Interviewer: An aspartate in a loop of our target, a cyanobacterial DUF29 family protein, faces two hydroxyl side chains of the starting nanobody.

The target sequence is: MTQELVDLRRSIVEGRYTDALAIVDELEGMSRQAILRNIQAFVRILLIHLIKNQLEQQLSNSWAASIRNSIVEIKRLNLKDNKTSYYLDLDEWDSTLEDEFESAIRDASVEVLNGSYSEFQISEMVDREQVIMMARKLLRLTYSHTVKELPAIVSESLTQFPGGEDWKAGRKNSK

The starting nanobody is: QVQLQESGGGLVQAGGSLRLSCAASGNIVGLLKLGWYRQAPGKEREFVAAIWTSGTAKYADSVKGRFTISRDNAKNTVYLQMNSLKPEDTAVYYCASVGNEYWGQGTQVTVSS

Predicted complex (target, then binder):
Amino acid sequence: MTQELVDLRRSIVEGRYTDALAIVDELEGMSRQAILRNIQAFVRILLIHLIKNQLEQQLSNSWAASIRNSIVEIKRLNLKDNKTSYYLDLDEWDSTLEDEFESAIRDASVEVLNGSYSEFQISEMVDREQVIMMARKLLRLTYSHTVKELPAIVSESLTQFPGGEDWKAGRKNSK
Amino acid sequence: QVQLQESGGGLVQAGGSLRLSCAASGNIVGLLKLGWYRQAPGKEREFVAAIWTSGTAKYADSVKGRFTISRDNAKNTVYLQMNSLKPEDTAVYYCASVGNEYWGQGTQVTVSS
């Protein structure tokens, strides 16, 4: 039980409507921030795997699943309860992608290329503009496809990513 | 485990053009990002241009609009097309790979006025 809900009820009962509206604005801001933090977590997972994809020039079933599931969960979180509007519109992703990029570099460095490079080396190797462009390409799909449609659509888009045709055909790179 | 060999340097008059080549070999990781740096006598080595396997290119401000970097991924060869050359472009040009860990021997470019 939140104190804000108690205060909201009291302000309405006491006829203090300006105070009530301020509490509503506060609660809406708290809810928005919680949703955005969850979206940021999935954006990080998305970016980690797009970085791995670029650096290794391949896809695996595991990486494709991580990308696909992240996009689906981002849509679930970003689509408001009215099912017609979003917390972040299509043109609002750049700051979130940029904010999560450095953490994604650090996390990707643990595993990518057998952990052979420091996070500073990985940061120098990555084509940042291309990864962000690829992320935006996938995020755009969330505005034109339903949650049910998204898994198949994302998988089809991934066939055009580095190593995507080999992944589609079931061919594995030697490592 | 990357080997880089530059070619195409020489003497050219101001306003002229040169095309540098860098033949690269080695593991795939070492070839993901290739670039050009240059060093004039008594100066620090400076970034000129870089290109990723994706085709994304980046340029130093001093060469934007005059230099074009490109690559042939099948041959693992990177090219630097240098147009509208100026005397201040005179330097040894080095091909470099990921993290600037591997360097070629360099090729001299001299631009006379």

How do they meet?

Designer: Every structure and outcome here is computed, not measured. Numbering runs sequentially along each chain, without an antibody scheme. That aspartate is D127, and the binder's S54 and T56, in CDR2, hydrogen-bond to it. Nearby, W52 lies against target V126 and D127. In CDR1, V29 rests on target L113 and Y117, L32 meets L55 and Q57, and K33 forms a salt bridge with E124. In CDR3, V98 contacts target M125.

Interviewer: The first trial pairs L32P with S54N. What happens?

Designer: The pair is predicted to bind more weakly, so the starting sequence remains the working design. No reliable pose emerges. Proline could distort CDR1 where L32 meets target L55 and Q57, or asparagine could upset the bond from S54 to D127. This trial cannot separate the two.

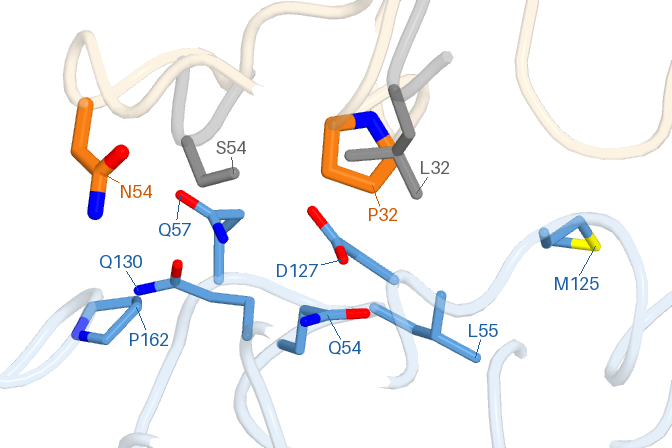
L32P and S54N near target L55, Q57 and D127, with old side chains gray, new ones orange and target residues blue. Only one of the repeated predictions is pictured each time, with dashes for its possible hydrogen bonds; the text follows the consensus of the predictions, so the two can differ.

Interviewer: What about I28R, in CDR1?

Designer: The calculation favors it, and it joins the working design. Isoleucine has no consistent partner, whereas arginine hydrogen-bonds to the backbone of target L55 and lies along Q57. A long hydrogen-bond donor seems to suit that stretch, even though the binder's L32 loses its packing on L55, and S54 its packing on Q130.

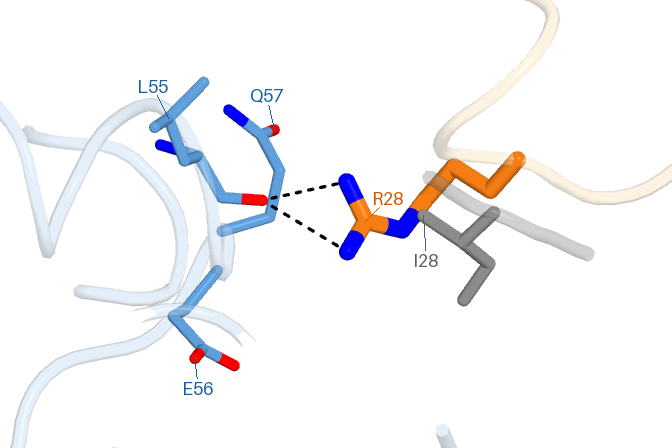
I28R beside target L55, E56 and Q57.

Interviewer: And E101L, in CDR3?

Designer: It is predicted to bind much more weakly and is dropped. E101 has no lasting contact with the target, yet the variant finds no dependable pose. The contacts don't explain this.

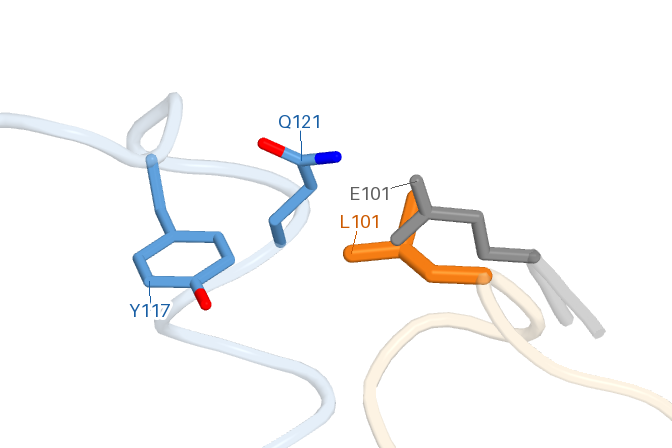
E101L with target Y117 and Q121.

Interviewer: How does T56I fare?

Designer: It is strongly disfavored by the calculation. T56 hydrogen-bonds to target D127 and packs against D127 and E129, while the variant cannot be placed with confidence. Isoleucine is branched like threonine but lacks the hydroxyl, so it probably leaves a greasy group against two carboxylates.

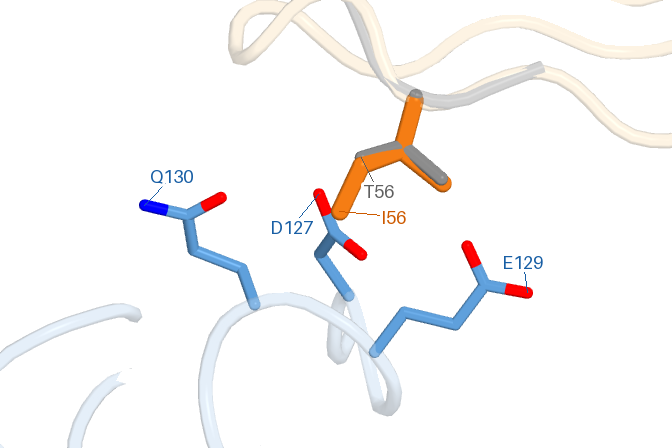
T56I near target D127, E129 and Q130, with the variant laid onto the earlier design's pose.

Interviewer: Suppose T56R comes with V98F?

Designer: Much weaker binding is predicted, and neither is kept. Arginine might seem a match for target D127 and E129, but it is far longer than threonine. Phenylalanine likewise adds bulk where V98 meets target M125. Either could account for the lack of a settled pose.

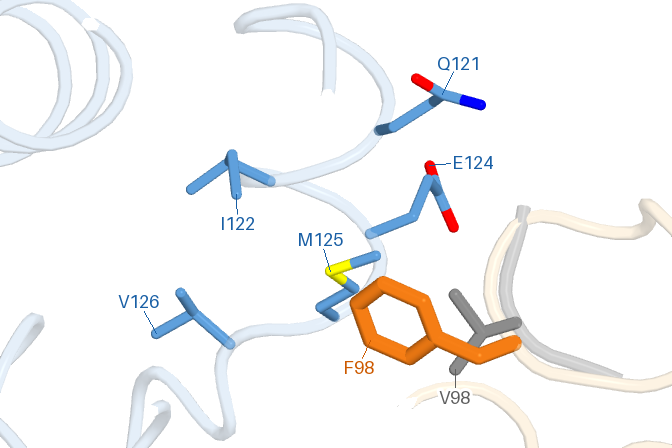
V98F near target Q121, E124 and M125, with the variant laid onto the earlier design's pose.

Interviewer: What does V29L do?

Designer: The calculation disfavors it heavily. Valine nestles against target L113 and Y117, and with leucine the pose becomes uncertain. Both are hydrophobic, so the likely issue is shape: leucine is longer and branches farther from the backbone.

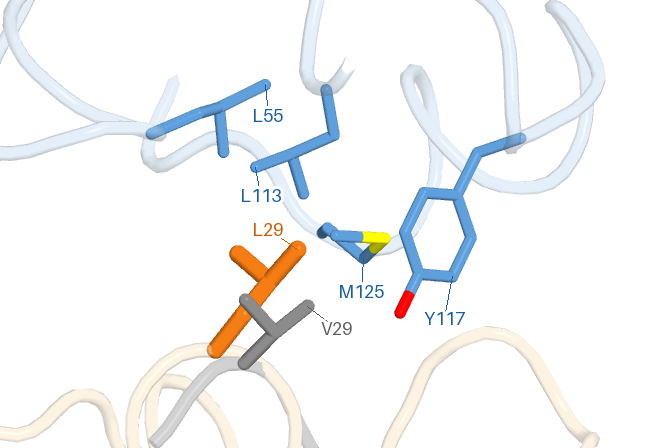
V29L among target L55, L113, Y117 and M125.

Interviewer: And reversing a CDR2 charge with K58D?

Designer: That is predicted to bind far more weakly, with no trustworthy pose. K58 has no stable partner at this stage, but target E129 is nearby, so aspartate may be repelled by an already acidic patch.

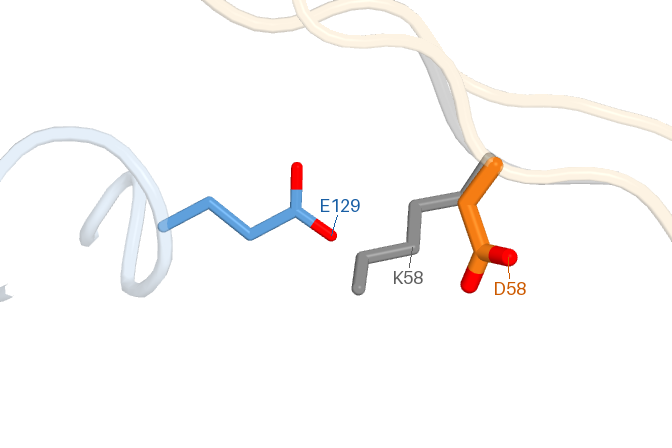
K58D and target E129, with the variant laid onto the earlier design's pose.

Interviewer: How about S54D together with K58R?

Designer: This pair is strongly disfavored, so the working design still carries only I28R. No clear pose forms. Aspartate replaces the hydroxyl bonded to target D127 with a like charge, a plausible cause. K58R keeps its positive charge, but its own effect is unknown.

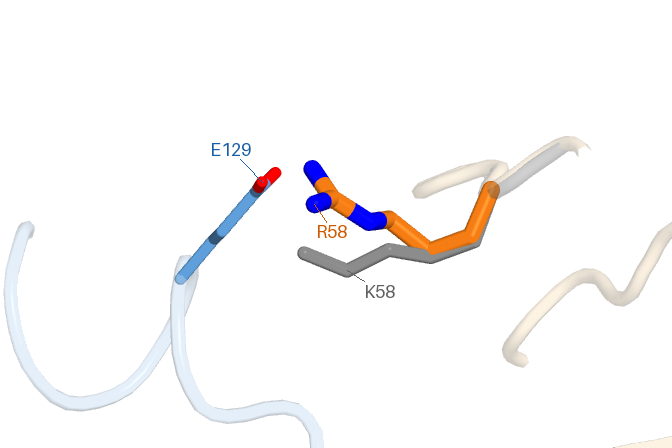
K58R and target E129, with the variant laid onto the earlier design's pose.

Interviewer: What comes of K33D with T56Y?

Designer: The prediction is much weaker binding, again without a credible pose. K33D turns the salt bridge partner of target E124 into another acid. T56Y puts a large ring where a small residue bonds to D127. Both look costly, though neither is isolated.

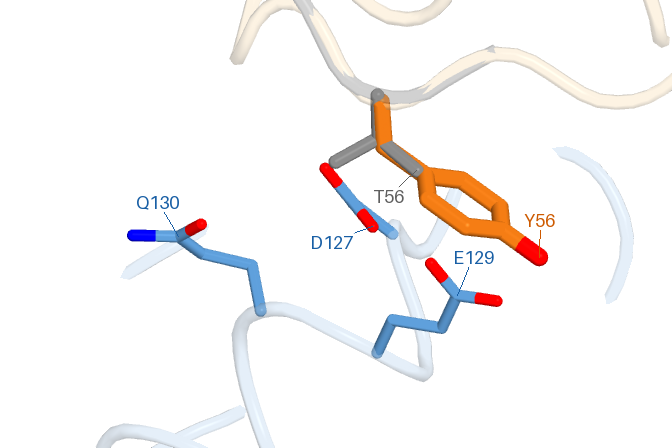
T56Y near target D127, E129 and Q130, with the variant laid onto the earlier design's pose.

Interviewer: Where does W52F lead?

Designer: It is predicted to bind more tightly and is carried forward. Tryptophan hydrogen-bonds to the backbone of target M125 and V126. Phenylalanine gives up that bonding but keeps the packing on V126 and D127. Perhaps the smaller ring sits more easily there, as the contacts alone show no gain.

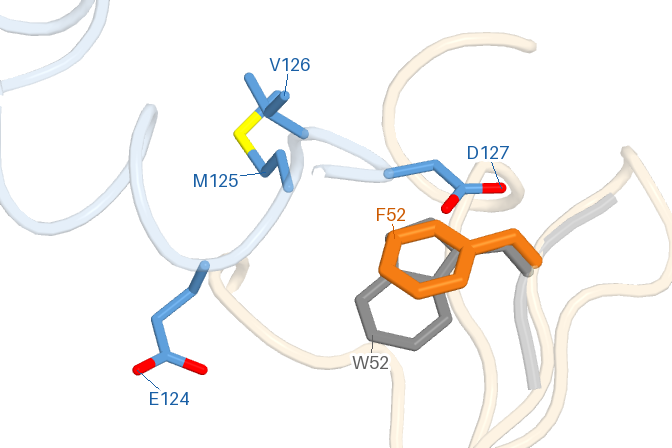
W52F against target E124, M125, V126 and D127.

Interviewer: What about R28K?

Designer: The calculation disfavors it, so arginine stays. R28 bonds to the backbone of target L55 and packs along E56 and Q57, while lysine only grazes Q57. Since the charge is unchanged, arginine's reach and broad donor group probably make the difference.

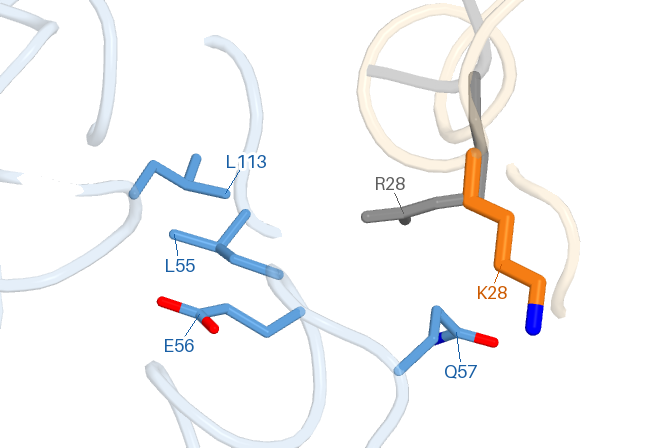
R28K near target L55, E56 and Q57.

Interviewer: And V98L, by itself?

Designer: It is predicted to bind much more weakly and is set aside. Valine now only brushes target E124 and M125, whereas leucine packs against Y117 and M125. Added contact evidently need not help, and the contacts leave the penalty unexplained.

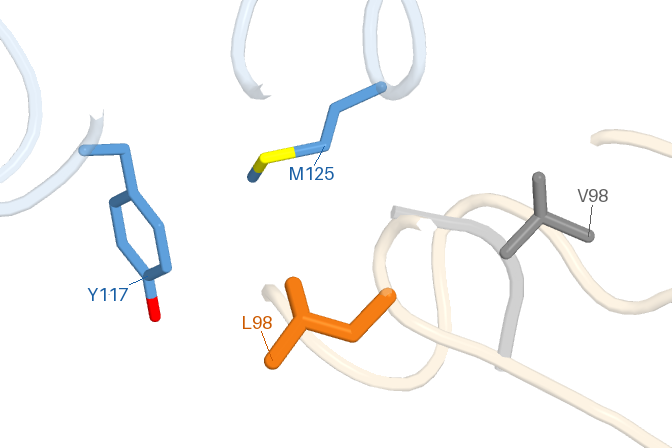
V98L near target Y117 and M125, with the old binder laid onto the new pose.

Interviewer: How does L32N turn out?

Designer: Tighter binding is predicted, and it enters the working design. Leucine has only a glancing hold on target L55 and M125. Asparagine packs against L55 and hydrogen-bonds to the M125 backbone, suggesting that a compact amide suits this spot. Its neighbors adjust too: the binder's N27 gains contacts with target L113 and Y117, and V29 with L55, while R28 loses its bond to L55.

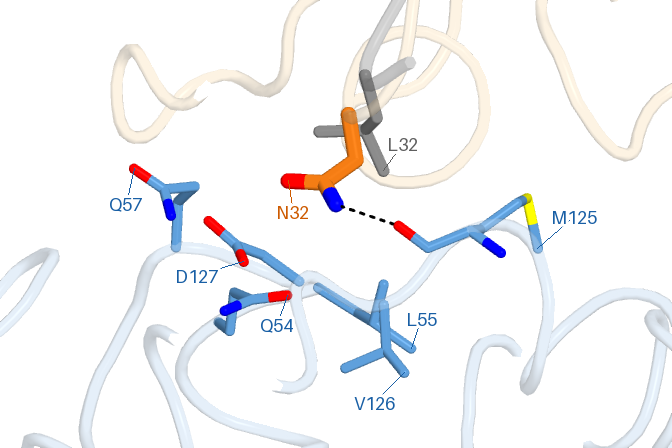
L32N near target L55, Q57 and M125.

Interviewer: What happens with T53L and G99L together?

Designer: The pair is favored by the calculation, and both are kept. In CDR2, L53 lies against target Q57, as threonine does. In CDR3, glycine's backbone bond to target Q121 gives way to leucine packing on Y117, Q121 and M125. Covering that partly hydrophobic patch may help, but neither mutation can be credited alone. The binder's N32 also gains a bond to the L55 backbone and V98 packs on M125, while the recent contacts of N27 and V29 disappear.

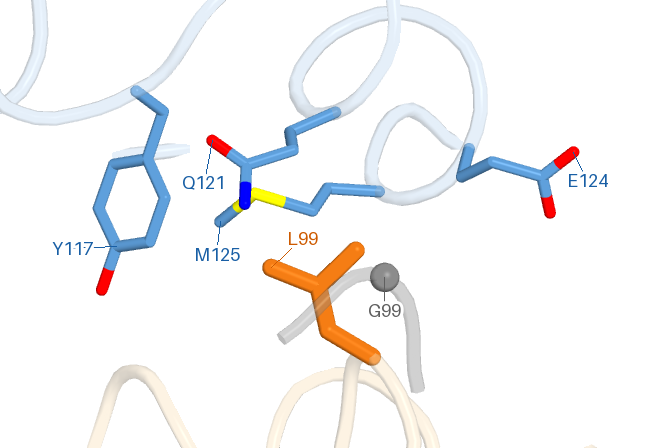
G99L among target Y117, Q121, E124 and M125.

Interviewer: And S54P?

Designer: It is predicted to bind far more weakly, leaving the working design unchanged. Serine bonds to target D127 and contacts Q130, and the proline variant has no convincing pose. Proline removes the hydroxyl and constrains the backbone, and either could matter.

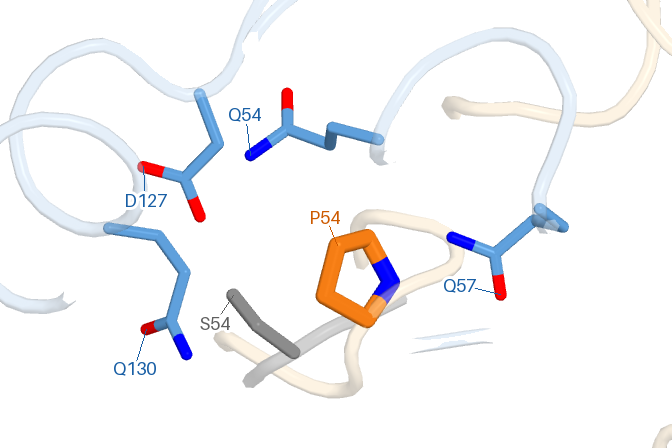
S54P near target D127 and Q130.

Interviewer: Which design comes out best overall?

Designer: The one carrying I28R, L32N, W52F, T53L and G99L. It is predicted to bind much more tightly than the start, with a confidently modelled interface.

Its sequence is: QVQLQESGGGLVQAGGSLRLSCAASGNRVGLNKLGWYRQAPGKEREFVAAIFLSGTAKYADSVKGRFTISRDNAKNTVYLQMNSLKPEDTAVYYCASVLNEYWGQGTQVTVSS

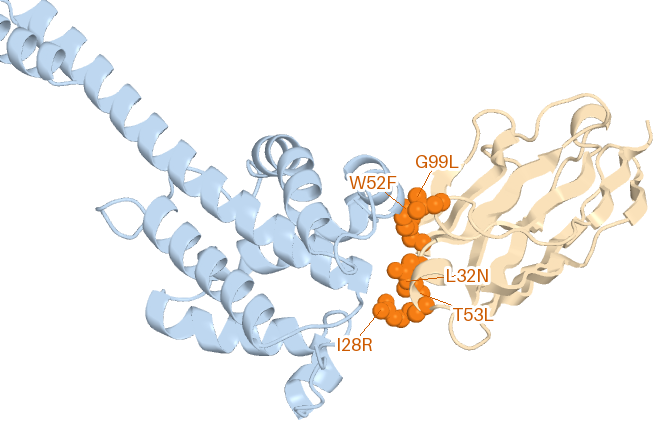
The final complex, with the target pale blue, the binder pale orange and side chains that differ from the start as orange spheres.

Interviewer: So what does this target want from a binder?

Designer: At the acidic patch, the predictions favor small hydroxyl residues, the binder's S54 and T56, on target D127. Beside them, K58 forms a salt bridge with E129 in the final model, and F52 packs on V126 and D127. They favor hydrogen-bond donors facing the target's backbone: R28 finally bonds to E56, N32 to L55 and K33 to E124. Hydrophobic contacts work best with particular shapes, namely V29 on target L113 and V98 on M125, along with the jointly introduced L53 on Q57 and L99 on Y117, Q121 and M125.

The predictions argue against enlarging the binder's V29 or V98, shortening R28 to lysine, or replacing E101 with leucine. Above all, they disfavor variants that lose the small hydroxyl residues at D127 or bring acids toward the target's own.